Mutating a nanobody against a bacterial DUF5666 domain-containing protein

Target sequence: MKKLLLQAAAAAMFVSAAGAAWADDIEGVIERVDVSERTLMVQGITFHTIASTDYDDGLKRFEDLREGQRVEVDFTYRDGRHFATEIELDD

Starting nanobody, numbered sequentially along the chain: QVQLVESGGGLVQPGGRLRLSCAASGFTFSSYSMQWYRQSPGTERELVAAISSDGGMTDYGDSVKGRFTISRDNAKTTVYLEMNSLKPEDTATYYCSARVNKEDYWGRGTQVTVSS

Modelled complex:
């Protein structure tokens, strides 16, 4: 598990002051998609997709996600969960 | 050139209602989720509501669930916040927000004041 504790983005102006919640990104192959929970697993981490999750670079919506796709997932970590802020194909 | 302009704030009595609008320009509106945040003096900005790019998924902060409704009109490039059953604790500056090309953009905000 790589450290994901450093925050530097402009969005961190709300987050970094508190120190507990943070944002980062990860790249990898989608290992699993859970349609009912609307989650994806990358590098063994389950990412929750939410209304503010955006899709880019060949993706338009959650339903485009498939096991075996290589993606970059930008996320925030809070309340013990990883929430995807953006998901894009990573060629 | 991303521009977000909020409107519809004002002074209202407890139990009242308001509808906020956010006119968006400078990006492909229908490709991005939109959010409303609010901030009172001395507090951190908090998420009020979020809506997916096609409008099919919404999220709400716990304190506003059941009272506020987010919606969007992609043809008018506008996002809305319908606020019902307003309480004094809803008093805040309300900001429209979007993340475009990995950068967060904010409007200048519209003031909502709930007071008897």
């Amino acid at each position: 598990m790589k450290k994901l504790l450093l925050q530097a983005a402009a969005a961190a102006m709300f987050v970094s002051a508190a120190g507990a919640a943070w944002a980062d990104d990860i790249e990898g192959v989608i290992e699993r998609v859970d349609v009912s929970e609307r989650t994806l697993m990358v590098q063994g981490i389950t990412f929750h997709t939410i209304a503010s999750t955006d899709y880019d670079d060949g993706l338009k919506r959650f339903e485009d996600l498939r096991e075996g796709q290589r993606v970059e997932v930008d996320f925030t970590y809070r309340d013990g969960r990883h929430f995807a802020t953006e998901i894009e194909l990573d060629d | 050139q991303v521009q977000l302009v909020e409107s519809g704030g004002g002074l209202v009595q407890p139990g009242g209602r308001l509808r906020l609008s956010c006119a968006a320009s400078g990006f492909t509106f229908s490709s991005y989720s939109m959010q409303w945040y609010r901030q009172s003096p001395g507090t951190e900005r908090e998420l009020v509501a979020a809506i997916s790019s096609d409008g099919g998924m919404t999220d709400y902060g716990d304190s506003v669930k059941g009272r506020f409704t987010i919606s969007r009109d992609n043809a008018k490039t506008t996002v809305y916040l319908e606020m019902n059953s307003l309480k004094p604790e809803d008093t805040a500056t309300y900001y429209c927000s979007a993340r475009v090309n990995k950068e967060d953009y904010w409007g200048r905000g519209t003031q909502v004041t709930v007071s008897s």

All structures and binding effects here are computed, and confirming them would take experiments.

What does S52->G/T58->V/D59->G do to the starting design? All three sit in CDR2, by target A51. Nanobody S52 forms a backbone-to-backbone hydrogen bond with A51, T58 grazes it, and D59 rests against it and hydrogen-bonds to its backbone.

Prediction: A large loss, with no reliable binding pose. Removing the D59 side chain may cost an anchor, though the three effects cannot be separated. The starting sequence remains the working design.

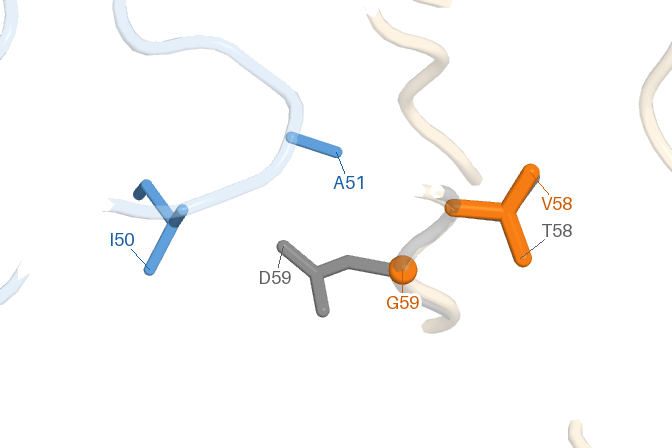
D59->G and T58->V overlaid on the earlier pose near target I50 and A51, with old side chains gray, new ones orange and target residues blue. Throughout, dashed lines are the polar contacts of just the one model drawn; some don't hold up in repeat predictions, and the text doesn't count them.

How does I51->F fare? This CDR2 isoleucine makes only slight contact with target A51.

Prediction: Binding is much weaker, and the nanobody finds no convincing placement. So slight a contact does not explain this. Position 51 usually faces into the nanobody fold, where a rigid ring might disturb the loop's support.

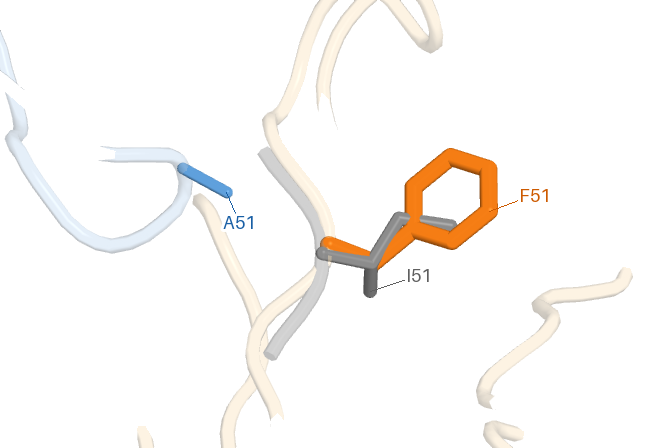
I51->F beside target A51.

What follows from Y32->H/S52->V/M57->D? In CDR1, Y32 brushes target D54. In CDR2, S52 has its backbone bond to target A51, and M57 lies against target R38, I50 and A51.

Prediction: The modelled interface deteriorates sharply and has no dependable pose. A branched valine may crowd the backbone pairing, and the short aspartate offers little of methionine's packing surface, but no single mutation can be blamed.

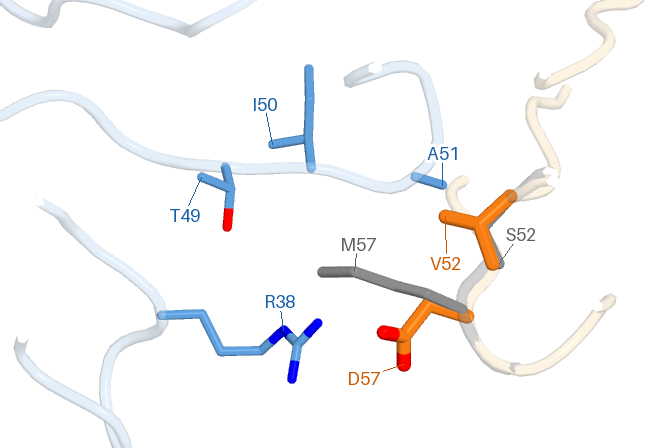
M57->D and S52->V superimposed on the earlier pose, with target R38, T49, I50 and A51.

What is the effect of I51->Y/S52->E/R99->K? Nanobody I51 and S52 both meet target A51, the first lightly and the second through its backbone. R99, in CDR3, hydrogen-bonds to target T85.

Prediction: Binding is far weaker, with no clear docking position. An aromatic ring at 51 was already costly alone, so tyrosine could account for this, leaving the other two effects unknown.

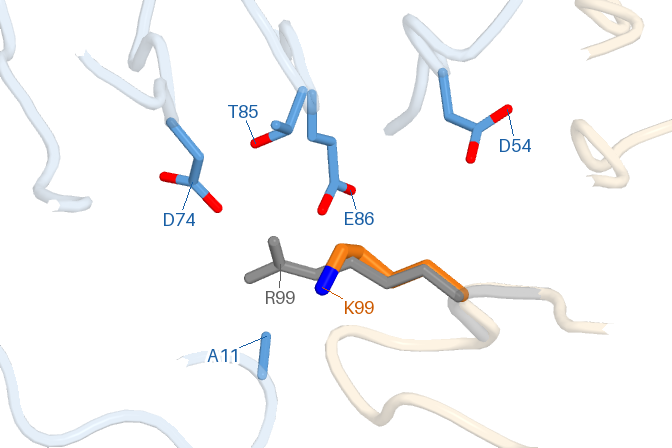
R99->K placed on the earlier pose among target A11, D54, D74, T85 and E86.

How does the interface respond to S53->A/M57->V/E103->R? Neither S53 in CDR2 nor E103 in CDR3 touches the target consistently, while M57 spans target R38, I50 and A51.

Prediction: A gain, and this variant becomes the working design. The pose shifts, V57 packs against target A51 alone, and nanobody R99 gives up its hydrogen bond to target T85. A53 and R103 make no lasting contact. The shorter side chain at 57 may allow a better seating, but the contacts do not reveal which mutation helps.

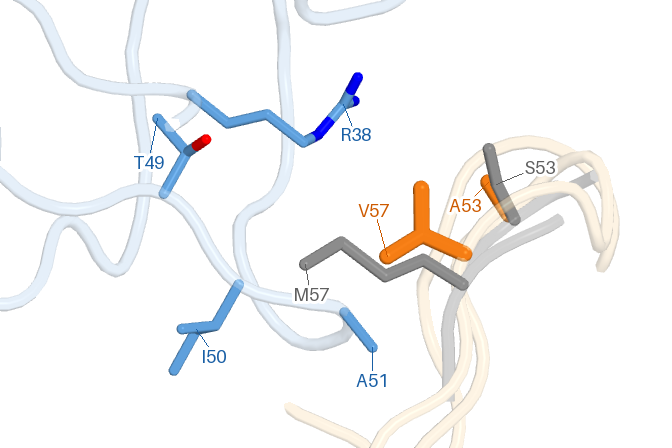
M57->V and S53->A, with target R38, T49, I50 and A51.

What happens with S31->R/S33->T/V57->I? In CDR1, S31 skims target D54. S33 nestles against target S52, hydrogen-bonds to its backbone, and bonds to target D54 through both backbone and side chain. V57 rests on target A51.

Prediction: A large loss that leaves the pose uncertain. Threonine keeps the hydroxyl, but its extra methyl may not fit the close network around position 33. The other mutations may contribute too.

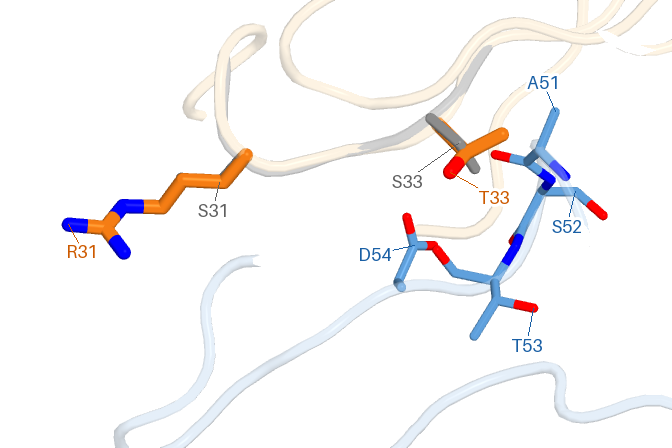
S33->T and S31->R overlaid on the earlier pose by target A51, S52, T53 and D54.

What does S33->R do alone? The serine it replaces hydrogen-bonds to target S52 and D54.

Prediction: Binding is much weaker, and no credible complex emerges. Although arginine could in principle pair with target D54, it is probably too long for a site where serine already touches the target's backbone.

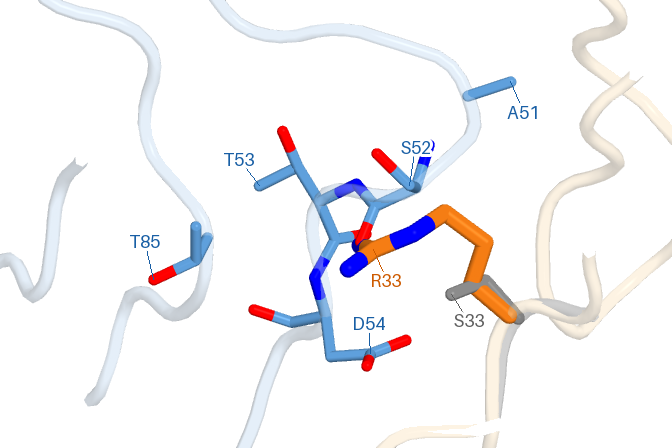
S33->R set on the earlier pose, with target A51, S52, T53, D54 and T85.

Where does S31->G/S33->G/V57->P lead? S31 lightly touches target D54, S33 bonds to target S52 and D54, and V57 packs against target A51.

Prediction: The modelled interface deteriorates severely, without a settled pose. Glycine removes the hydroxyl at 33, two glycines may loosen CDR1, and proline may distort CDR2. Any of these could be responsible.

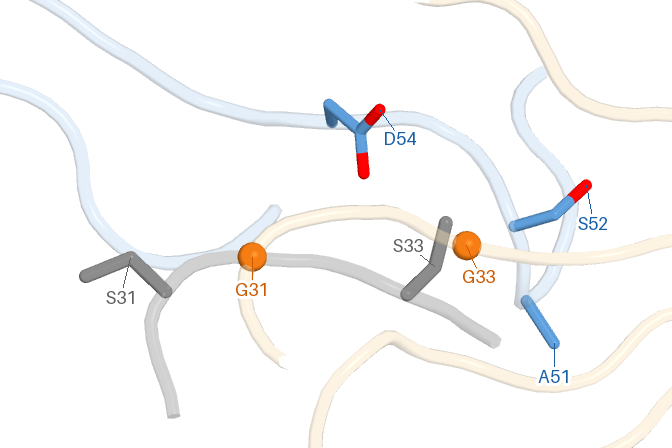
S33->G and S31->G near target A51, S52 and D54.

What comes of A50->W/R99->D/K102->S? A50, in CDR2, just reaches target A51 and S52. In CDR3, R99 now only brushes target D54 and T85, while K102 forms salt bridges with target E72 and D74.

Prediction: A large loss, and the nanobody cannot be placed reliably. Serine cannot make those salt bridges, aspartate brings negative charge toward an acidic surface, and tryptophan adds considerable bulk. All three are plausible causes.

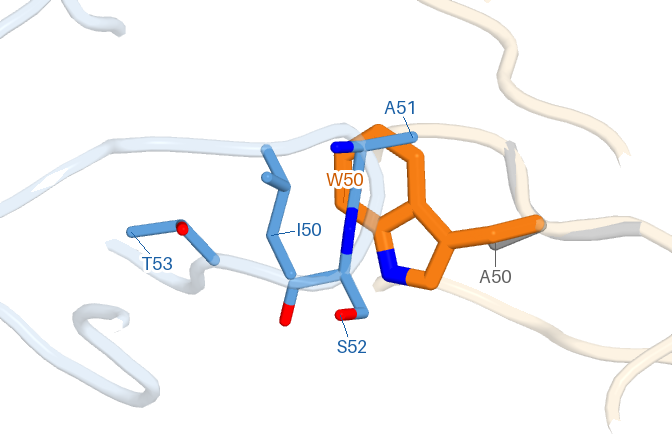
A50->W superimposed on the earlier pose, with target I50, A51, S52 and T53.

How does S31->Y compare with the working design? This CDR1 serine has only a glancing contact with target D54.

Prediction: Binding is far weaker, with no trustworthy pose. The contacts offer no clear explanation. An aromatic ring might alter the shape of CDR1 or simply suit the acidic neighborhood poorly.

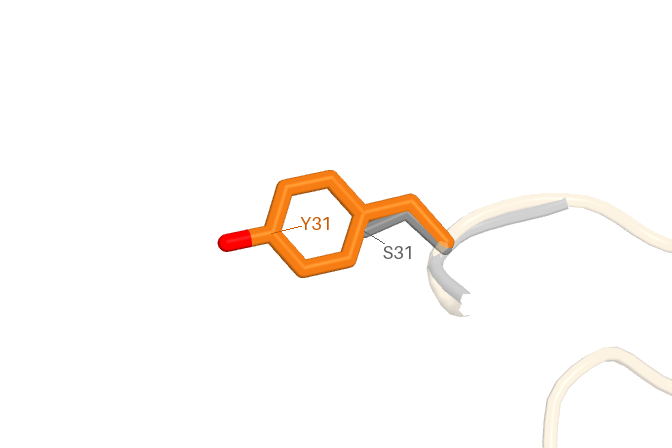
S31->Y overlaid on the earlier pose, with no target residue near enough to draw.

What changes with K102->R? The CDR3 lysine pairs its positive charge with target E72 and D74.

Prediction: Binding is weaker. R102 still forms both salt bridges, so the list of partners does not account for the loss. Lysine's compact charged tip may fit between the two carboxylates better than arginine's broad, flat one.

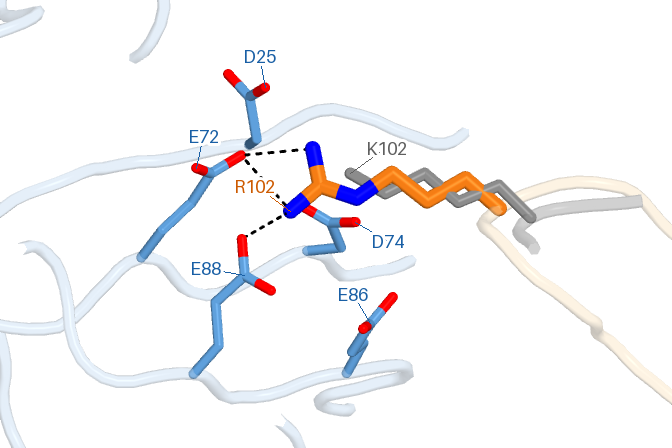
K102->R among target D25, E72, D74, E86 and E88.

What is the result of Y32->V/V57->E/R99->N? Y32 grazes target D54, V57 lies against target A51, and R99 makes light contact with target D54 and T85.

Prediction: The modelled interface deteriorates greatly, leaving no well-defined pose. The variant loses a positive charge and gains a negative one, which may matter against an acidic target. It does not show how each mutation would behave alone.

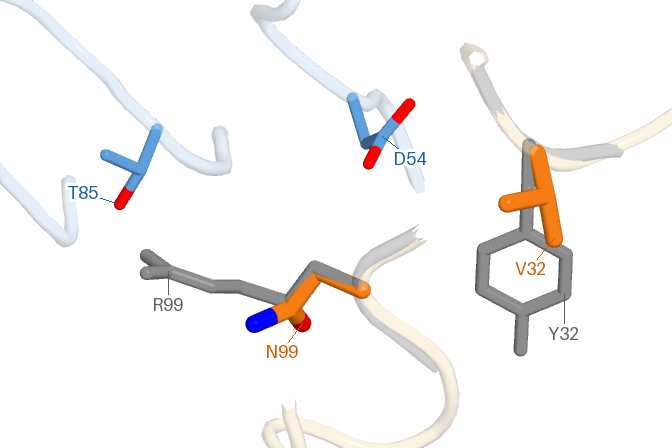
R99->N and Y32->V placed on the earlier pose beside target D54 and T85.

What about V57->I by itself? Valine packs against target A51, and isoleucine is one carbon larger.

Prediction: A loss. I57 still rests on target A51, but nanobody S52 loses its backbone bond to that residue, and a salt bridge that the working design makes between nanobody D54 and target R61 disappears. The added branched bulk may nudge CDR2 out of position.

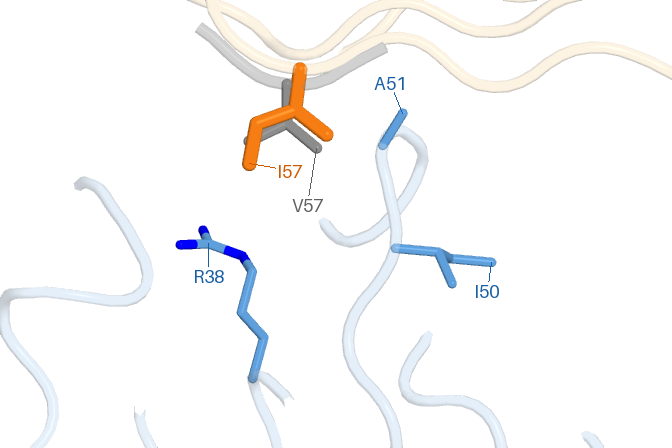
V57->I with target R38, I50 and A51.

How does S31->K/V57->E/R103->E turn out? S31 brushes target D54, V57 packs against target A51, and R103 has no steady partner. The last mutation restores the starting residue.

Prediction: The modelled interface improves, making this the working design. K31 forms a salt bridge with target D56, and E57 forms one with target R38 while still packing against A51. E103 makes no lasting contact, and nanobody S52 loses its backbone bond to target A51. The two new charge pairs probably outweigh that loss, though neither is tested alone. V57->E also appeared in a variant that fared badly, so the trouble there more likely involved Y32->V or R99->N.

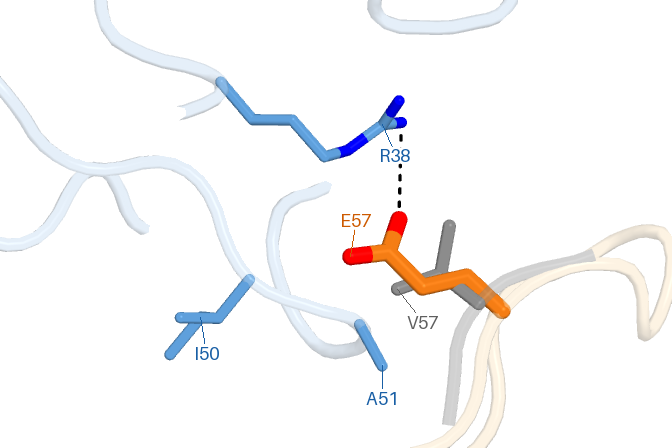
V57->E alongside target R38, I50 and A51.

What does I51->V/S52->G/T58->S do? Each of these CDR2 residues now touches target A51 only lightly, and each replacement is smaller.

Prediction: Binding is weaker. The pose shifts, although all three positions keep their light contact with target A51. The smaller side chains may support the loop less firmly. A pose survives with G52 here, which hints that T58->V or D59->G contributed to the first variant's larger loss, though the backgrounds differ.

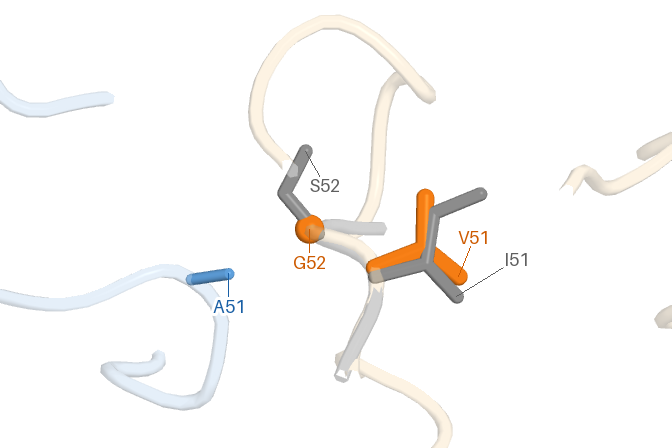
I51->V and S52->G near target A51.

What is the effect of Y32->R? The CDR1 tyrosine does little more than graze target D54.

Prediction: A gain, and the mutation joins the working design. R32 forms a salt bridge with target D56. Since this is the only mutation, the gain belongs to it, probably because a long, positive side chain reaches an acidic partner that tyrosine left unused.

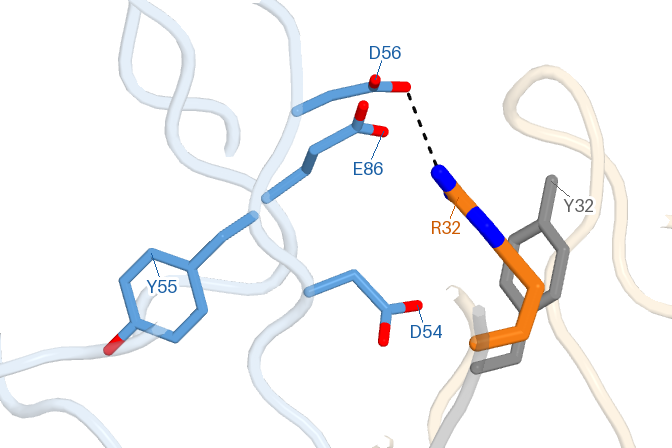
Y32->R with target D54, Y55, D56 and E86.

How does S52->M fare? Nanobody S52, in CDR2, has just a slight contact with target A51.

Prediction: Binding is much weaker, and the pose becomes unreliable. Methionine probably needs more room than this spot offers. That would also fit the large losses in variants carrying valine or glutamate here, though glycine's results suggest that being small is not enough.

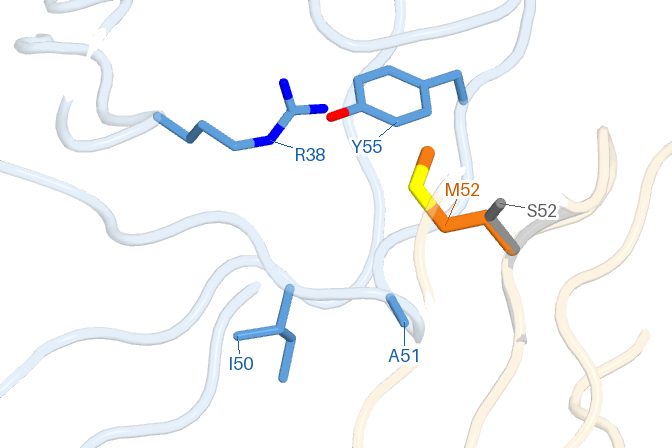
S52->M overlaid on the earlier pose, with target R38, I50, A51 and Y55.

What happens with A50->Q? This CDR2 alanine lightly touches target A51 and S52.

Prediction: A large loss, with no convincing bound arrangement. As with the tryptophan tried earlier, a larger side chain may keep the nanobody from approaching this target loop. A residue with few contacts can still matter by leaving room.

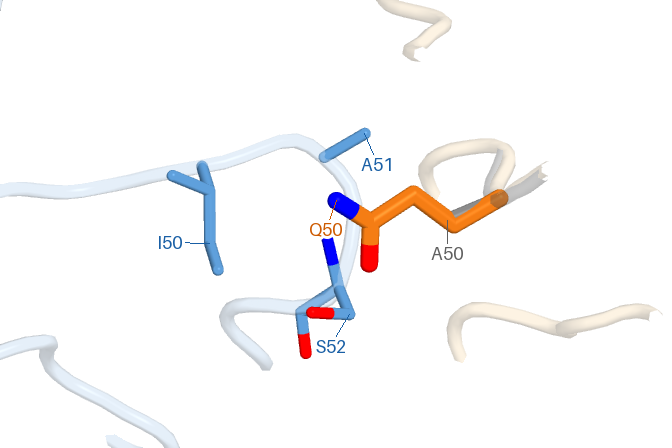
A50->Q set on the earlier pose near target I50, A51 and S52.

What follows from S33->H? The CDR1 serine still packs against target S52 and hydrogen-bonds to its backbone and to target D54.

Prediction: The modelled interface deteriorates sharply, and no dependable pose remains. Histidine can form hydrogen bonds, but its ring is probably too large to reproduce serine's geometry. Every variant that replaces S33 suffers a large predicted loss.

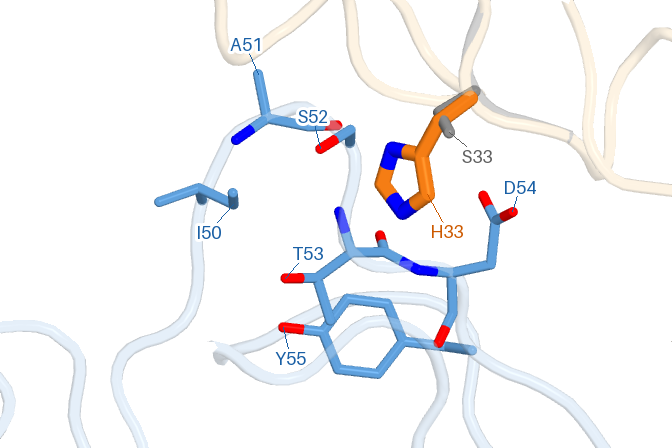
S33->H superimposed on the earlier pose among target I50, A51, S52, T53, D54 and Y55.

The best design overall is the working design reached with Y32->R. It differs from the start by S31->K/Y32->R/S53->A/M57->E, its interface is modelled with confidence, and its predicted binding is far stronger.

Final nanobody: QVQLVESGGGLVQPGGRLRLSCAASGFTFSKRSMQWYRQSPGTERELVAAISADGGETDYGDSVKGRFTISRDNAKTTVYLEMNSLKPEDTATYYCSARVNKEDYWGRGTQVTVSS

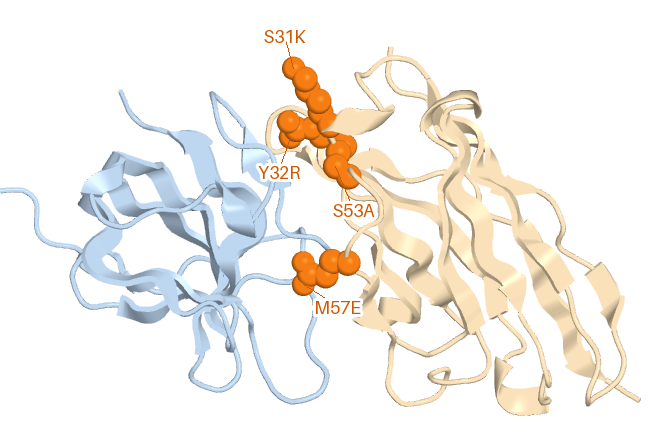
The final complex, with the target pale blue, the nanobody pale orange and the side chains that differ from the start as orange spheres.

For this target, the predictions favor a close fit around its A51, S52 and D54. Nanobody S33 supplies a small hydroxyl side chain and hydrogen bonds to target S52 and D54, Q35 packs against target S52, and D59 bonds to the backbone of target A51. Alanine at nanobody position 50, isoleucine at 51 and serine at 52 are best kept, apparently to leave room and hold CDR2 in shape.

Around that center, the predictions favor complementary charges. Positive nanobody side chains meet the target's acidic residues: R32 pairs with D56, and K102, preferred over arginine, with E72 and D74. Negative ones meet its arginines: nanobody E57 pairs with R38 while packing against A51, and nanobody D54 pairs with R61. K31 arrives with a predicted gain, but its salt bridge is not among the final design's main contacts, so its role is less certain.

The predictions argue against replacing nanobody S33, adding bulk at 50 or 52, and placing aromatic rings at 31 or 51. Variants that change D59 or R99 also fare badly, although those mutations are only ever tried alongside others.